# Fitting a Minibinder to a MarR-Family Regulator

The target is a bacterial transcriptional regulator of the MarR family, possibly a single domain of it. Its binding site is a largely helical surface, rich in alanine and bordered by loops and charged side chains.

Target sequence: MNKNVDAALHAVFEANRILRDAGEHLAAAAGQTHSRRMILQAAGEGATVPDIARRLGLQRQSVQRVADELVHEGLARYEDNPQHRRSQLLVVTKAGDAALAVIHRAHAKWVDDIEAAVGPLDWAALRAGLERITRAVRDQDAPVSVTSRRSERDAHGASRK

Starting 63-residue minibinder: SSREEELRNIRRLIEAVSAQIEAAEKYLKDNPDSEAVPLVRKRIEQYSDGRAELKEFEEELRQ

Structure prediction before any mutation:
């Protein structure tokens, strides 16, 4: 096992926990949670709950519950979907936009503070490396059973199931 | 009307942020020697800035 690869993957999990906690405090500047902010931002000028859930990698029922709360609190509303009679668009209200503006400003300052504290770093290279890891993991999880795809690669194609 | 509803909703946001500030201030009062004091002070500053911006939105909408 390459211990540097293993350590880097563990560092990613640690960074995720810390950054998610920071996101909660940014959202709290407008009385929100990180999940409510993500759903408000994804809804924007209109999106369905299933589309929001897919984009955020969240369960549909979890997104639906938060959307209903946002609507009850007047931060979003449901509108009829002109393309699909039986589905609704979640649309951010003026109050929801005010909350997002506060959070976006707090986020921008936080990003600047991180850059100053970290000092020189190739941020584009870091992002590209993380995207390569994500893509490699998705490719491993996306294929059918491991044997069918690897058999094609390992065998000269004769062992297809 | 719709404008009055939006004002009520912005006021609810201001109330929610105010509650966060009050809870953080209570933490500082109850835990003056905690290692978290500097972090909690930064949170209060961040929340206060957010509340001030929400109050600006409220003022603009009232006009």
């Amino acid at each position: 096992m390459n211990k540097n690869v293993d350590a880097a993957l563990h560092a990613v999990f640690e960074a995720n926990r810390i950054l998610r906690d920071a996101g909660e405090h940014l959202a709290a500047a407008a009385g929100q949670t990180h999940s409510r902010r993500m759903i408000l931002q994804a809804a924007g000028e209109g999106a369905t709950v299933p589309d929001i859930a897919r984009r955020l990698g969240l369960q549909r029922q979890s997104v639906q519950r938060v959307a209903d709360e946002l609507v009850h609190e007047g931060l979003a509303r449901y509108e009829d979907n002109p393309q699909h009679r039986r589905s609704q668009l979640l649309v951010v209200t003026k109050a929801g936009d005010a909350a997002l503006a506060v959070i976006h400003r707090a986020h921008a300052k936080w990003v600047d503070d991180i850059e100053a504290a970290v000092g020189p770093l190739d941020w584009a290279a870091l992002r590209a490396g993380l995207e390569r890891i994500t893509r490699a993991v998705r490719d491993q999880d996306a294929p059918v059973s491991v044997t069918s795809r690897r058999s094609e690669r390992d065998a000269h194609g004769a062992s297809r199931k | 009307s719709s404008r009055e509803e939006e004002l009520r909703n912005i006021r609810r946001l201001i109330e929610a942020v105010s509650a966060q500030i009050e809870a953080a201030e209570k933490y500082l009062k109850d835990n003056p020697d905690s290692e978290a004091v500097p972090l909690v002070r930064k949170r209060i500053e961040q929340y206060s800035d957010g509340r001030a911006e929400l109050k600006e939105f409220e003022e603009e909408l009232r006009q």

All structures and binding effects here are computed; none is measured. Each candidate mutates the current lead, initially the starting minibinder, and is compared with it. Residues belong to the binder unless marked as the target's.

## Early helix 1 and late helix 2

Is E6->D/E53->L likely to hurt the interaction with the target?

Prediction: No, it should help. On helix 1, the shorter D6 stays against target K94 but gives up hydrogen bonds to the target backbone. On helix 2, L53 trades a salt bridge with target R105 for packing against it, and still meets target V102. Among other shifts, D49 gains a salt bridge to target K109. Leucine plausibly suits this partly nonpolar patch, but neither mutation can be credited alone. This candidate becomes the current lead.

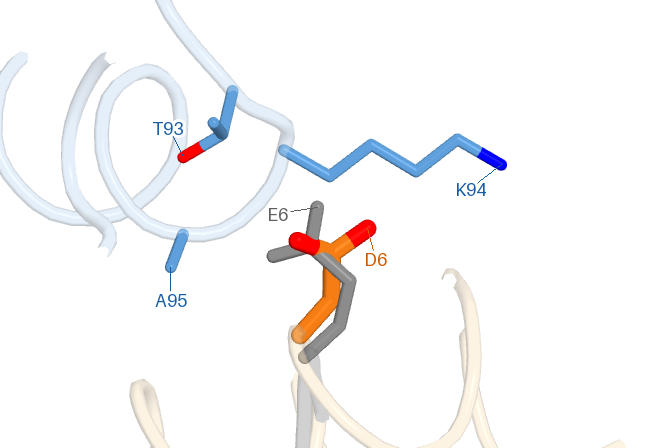
E6->D beside target T93, K94 and A95, with the old side chain gray, the new one orange and target residues blue. Each close-up shows one of several predicted models, with close polar atoms joined by dashes; the discussion ignores those that don't recur across predictions.

Is D6->R likely to strengthen binding?

Prediction: No, it probably weakens it greatly. D6 rests against target K94, whereas the arginine variant has no reliable bound arrangement. A long, positive side chain beside that lysine may be repelled. The lead keeps D6.

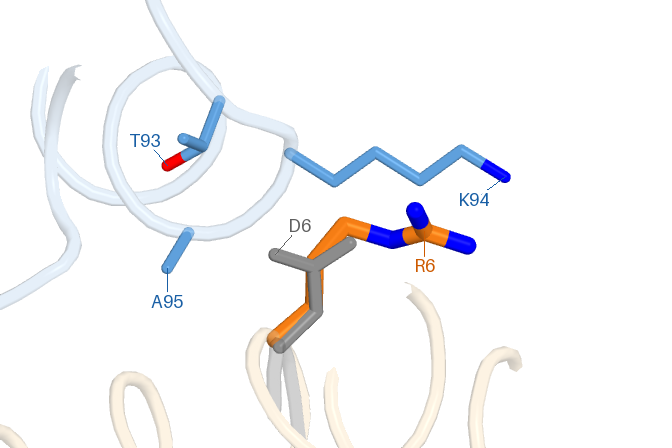
D6->R laid onto the earlier design's pose, near target T93, K94 and A95.

Suppose I10->E is introduced. What happens to binding?

Prediction: Binding decreases sharply. I10 lies against target A95 and A98, and with glutamate the binder cannot be placed with confidence. The likely cost is burying a charge against alanines that cannot compensate for it. I10 stays.

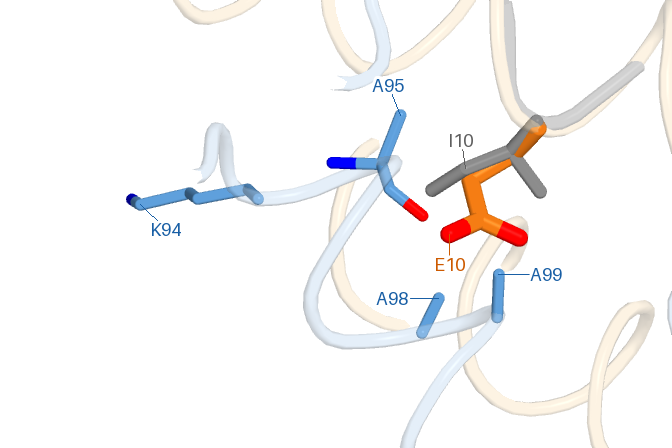
I10->E laid onto the earlier design's pose, near target K94, A95, A98 and A99.

Is D6->W/I10->D/L53->F/L61->W expected to increase affinity?

Prediction: No; a large decrease is expected. No dependable complex emerges, so new contacts cannot be read. Aspartate at position 10 may repeat the buried-charge problem, but the three aromatic rings could also crowd the surface near target K94 and V102. None of the four is kept.

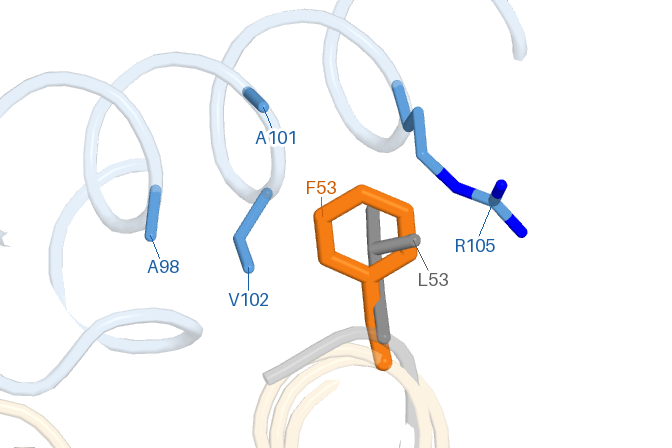
L53->F with target A98, A101, V102 and R105.

## The middle of helix 1 and its helix 2 neighbours

Would R12->A be a step backward for this binder?

Prediction: No, more like standing still. Neither arginine nor alanine holds a lasting contact with the target in this setting, which fits the lack of effect. The lead retains R12.

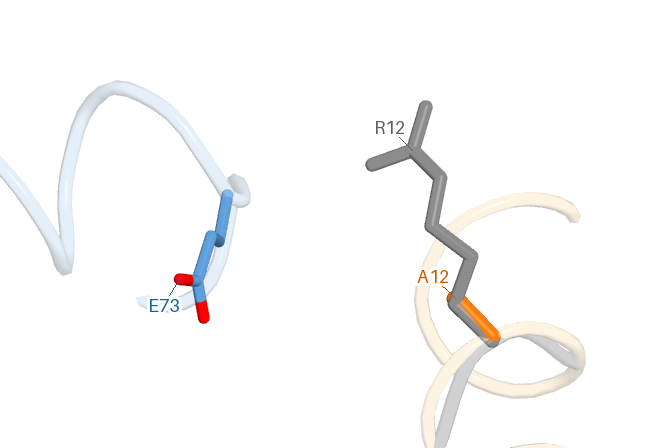
R12->A near target E73.

Is V17->P/L53->Y likely to hurt the interaction?

Prediction: Yes, it likely does. V17 sits against target A30, while P17 only grazes target A28 and A29. Y53 adds target A101 to leucine's contacts, but F57 loses that same partner and Q20 leaves target A28. Proline may distort helix 1, although tyrosine's share cannot be separated. Both are dropped.

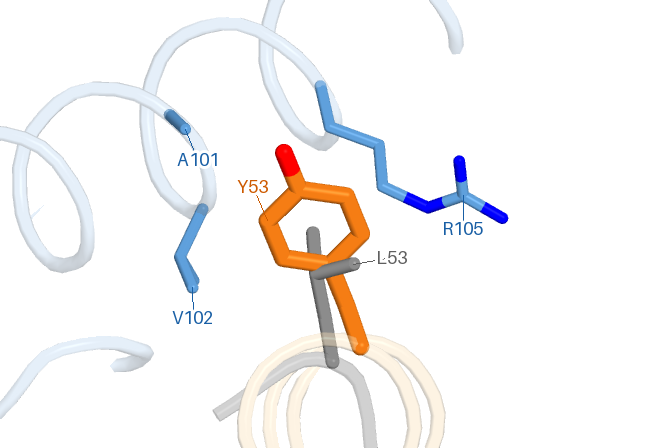
L53->Y with target A101, V102 and R105.

Is A16->R likely to strengthen binding?

Prediction: Yes, likely. Alanine makes no persistent contact, but arginine reaches the target loop at G31, packs there and hydrogen-bonds to its backbone. It also forms a salt bridge with target E73. These gains apparently outweigh the nearby positive charge of target R36 and two lost contacts, L13 with target A99 and D49 with target K109. R16 joins the current lead.

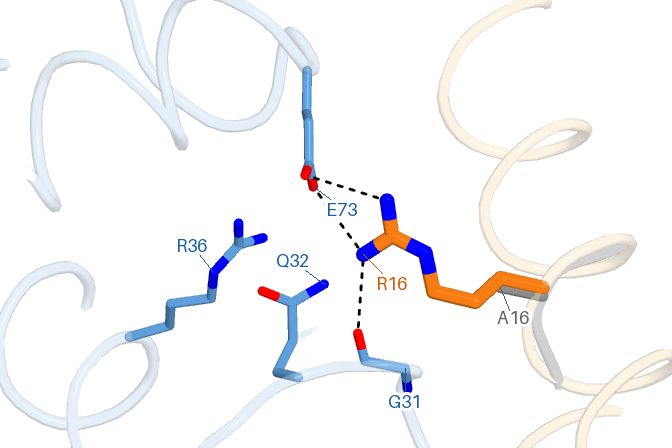
A16->R with target G31, Q32, R36 and E73.

What happens to binding with L53->M?

Prediction: Binding stays about where it is. Methionine covers target V102 and R105, as leucine does, and also reaches target A101. Either nonpolar side chain seems adequate here, and the lead keeps L53.

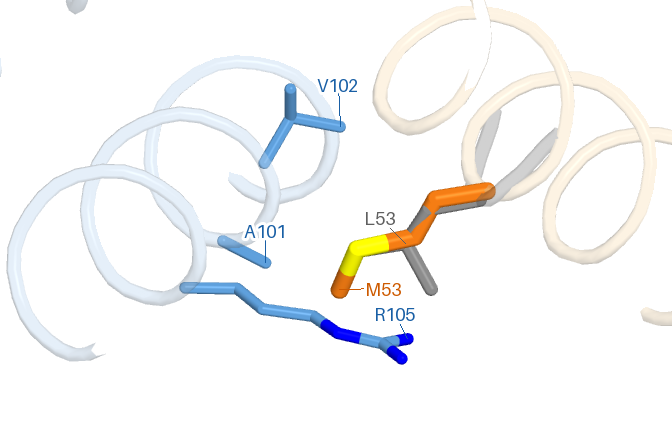
L53->M with target A101, V102 and R105.

Is V17->L/K42->N expected to increase affinity?

Prediction: No; a steep decrease is expected. Position 17 shifts from target A30 to A29, position 42 loses a glancing contact with target D113, and Y47 loses its hydrogen bond to target H25. Leucine may be too large for this close approach between helices, though the asparagine could contribute too. The lead is unchanged.

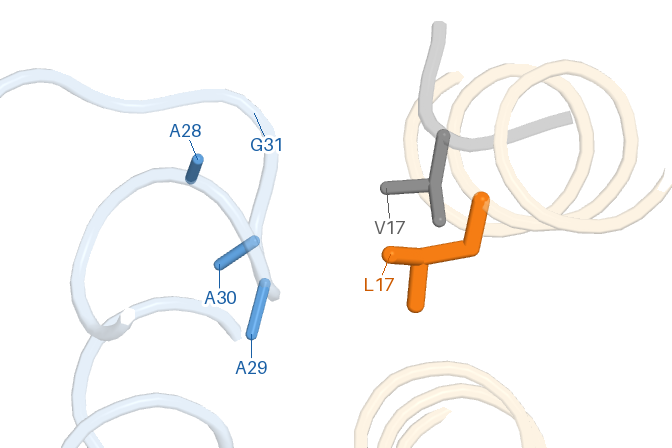
V17->L with target A28, A29, A30 and G31.

Would R16->K/L53->M be a step backward?

Prediction: No, it roughly holds its ground. Lysine lacks arginine's hydrogen bond to target G31 but preserves the packing there and the salt bridge to target E73. Methionine again adds target A101. Reach and positive charge seem to matter more at position 16 than that hydrogen bond. The pair is not adopted.

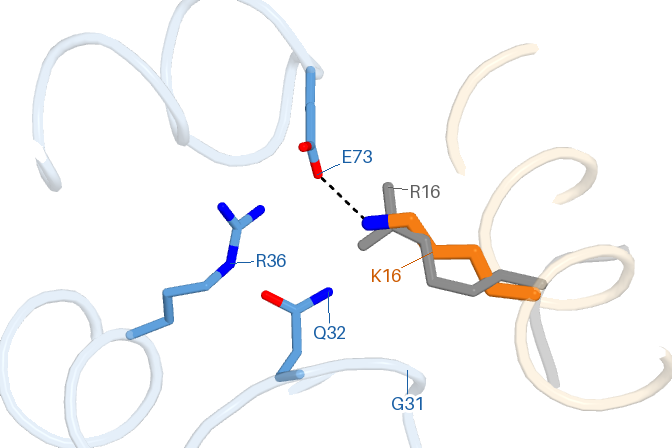
R16->K with target G31, Q32, R36 and E73.

## Across the two-helix face

Is R43->Y likely to hurt the interaction?

Prediction: No, it probably stays about the same. Tyrosine still leans on target H25 but lacks arginine's hydrogen bond. Q46 gains one to the backbone of that histidine, perhaps compensating. R43 remains.

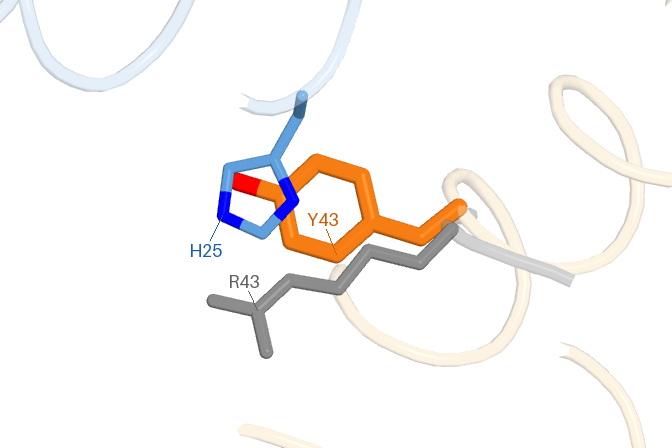
R43->Y beside target H25.

Is N9->A/L13->M/E15->R/L53->M likely to strengthen binding?

Prediction: Yes, likely. Where L13 meets only target L75, M13 also reaches target A95 and A99. A9 maintains contact with target G74, M53 adds target A101, and position 15 stays off the interface. D6 and R12 gain hydrogen bonds to the target backbone at A95 and E73, respectively, while R16 loses its own to target G31 and I10 leaves target A98.

Flexible M13 may fill the nonpolar patch better, especially as L53->M alone is neutral, but its effect is not isolated. All four mutations enter the current lead.

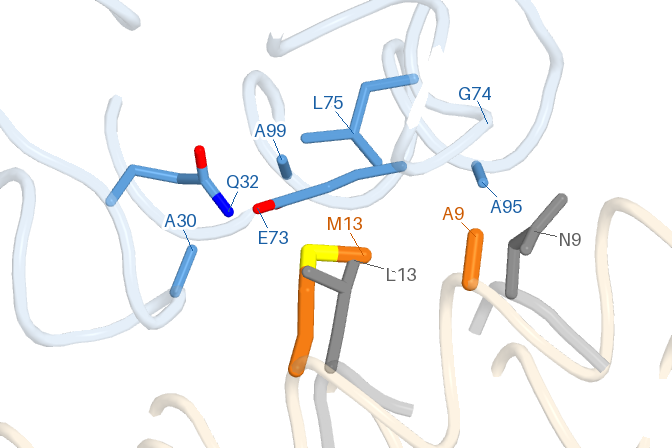
L13->M and N9->A with target residues including G74, L75, A95 and A99.

If R43->Y/Q46->T is introduced, what happens to binding?

Prediction: Binding essentially stays put. This time Y43 preserves both the packing and the hydrogen bond with target H25, and T46, like glutamine, only skims the surface. M13 gains target A30, while Q20 loses target A28 and Y47 loses target A29, with little apparent net cost. Neither mutation is kept.

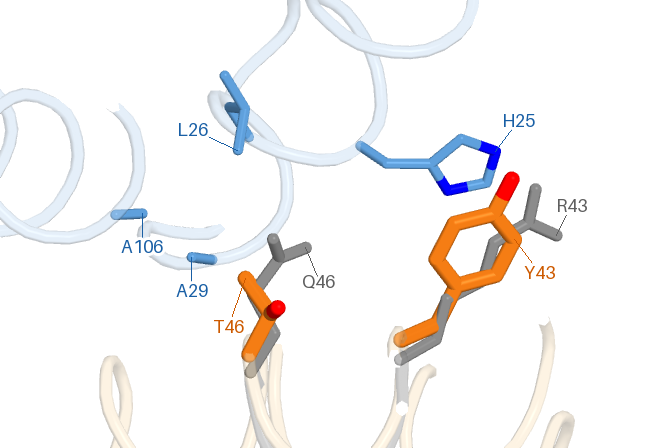
R43->Y/Q46->T with target H25, L26, A29 and A106.

Is A9->N/R16->A/Q20->R/M53->A expected to increase affinity?

Prediction: No; a decrease is expected. A16 forfeits the salt bridge to target E73, R20 lacks glutamine's hydrogen bond to target A28, and A53 retains only target V102. New contacts, including an N9 hydrogen bond to target E73 and an E56 salt bridge to target R105, apparently fall short. Losing R16 is a likely contributor, given its earlier benefit alone. The lead stands.

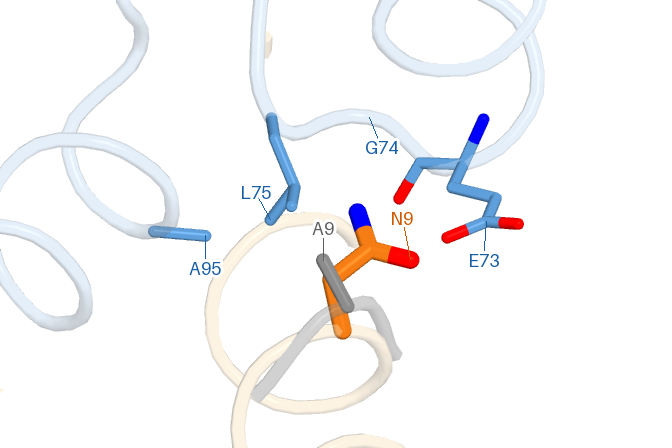
A9->N with target E73, G74, L75 and A95.

Would R16->K/Q46->Y set this binder back?

Prediction: No, nor would it clearly advance it. K16 keeps arginine's contacts. Y46 turns a marginal position into one that meets target L26, A106, K109 and W110 and hydrogen-bonds to target D113, while E45 pairs with target K109. The contacts do not explain why no gain follows. The lead keeps R16 and Q46.

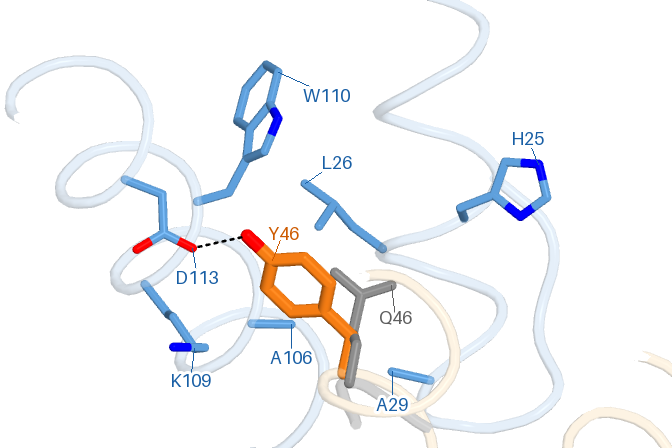
Q46->Y with target residues including L26, A106, K109, W110 and D113.

Is S1->A/D6->S/R16->K/D49->P likely to hurt the interaction?

Prediction: Yes, it likely hurts it. S6 loses aspartate's packing against target K94 and its hydrogen bond to target A95. P49 touches target R105 but may strain helix 2. These two are the likelier causes, since position 1 has no stable contact and K16 preserves the salt bridge. The candidate is set aside.

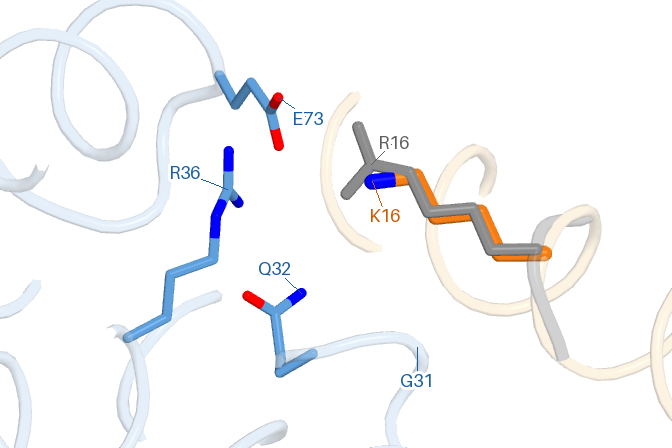
R16->K beside target G31, Q32, R36 and E73.

Is G50->V likely to strengthen binding?

Prediction: No, it probably weakens it severely. Glycine just brushes target A29 and V102, whereas valine presses against both and against target A30. E56 and F57 gain contacts, but V17 loses target A30 and Q20 loses target A28. The added bulk may wedge part of helix 1 away from the target. G50 stays.

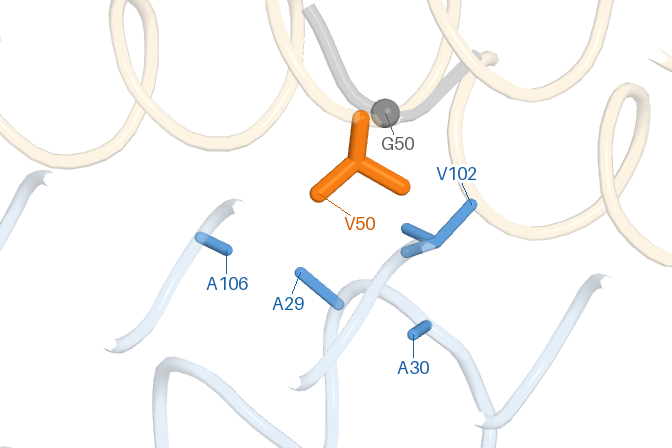
G50->V with target A29, A30, V102 and A106.

## The whole interface

The best design overall carries E6->D/N9->A/L13->M/E15->R/A16->R/E53->M. It is predicted to bind far better than the starting design, with a confidently modelled interface.

Final sequence: SSREEDLRAIRRMIRRVSAQIEAAEKYLKDNPDSEAVPLVRKRIEQYSDGRAMLKEFEEELRQ

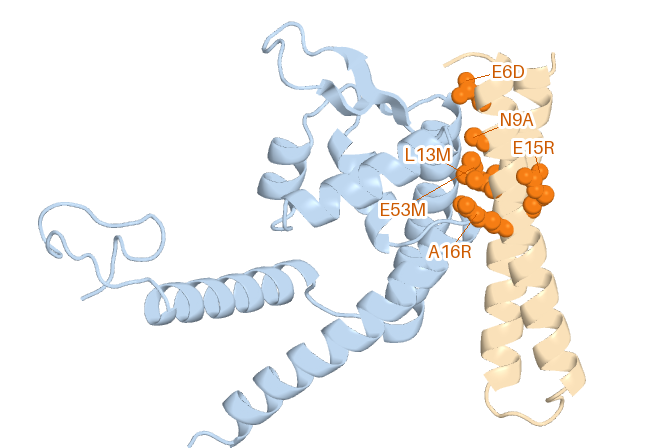
The final complex, with the target pale blue, the binder pale orange and side chains that differ from the start as orange spheres.

The predictions favor a nonpolar centre. On helix 1, I10 and M13 together cover target L75, A95 and A99, and V17 meets target A30. On helix 2, M53, L54 and F57 cover target A98, A101 and V102, with leucine about as good as methionine at position 53.

Around that centre, they favor a long, positive side chain at position 16, arginine or lysine, paired with target E73, and an aspartate at position 6 beside target K94. In the final model, R43 and Y47 hydrogen-bond to target H25, while R12 and Q20 bond to the target backbone. Positions 43 and 46 accept the substitutions tried without predicted gain.

The predictions argue most directly against arginine at position 6, an acidic residue at 10 and valine's bulk at 50. Less certainly, because the mutations come in groups, they disfavor proline within the helices and leucine at 17. Where the binder approaches target A29 and A30, they favor keeping the compact pair V17 and G50.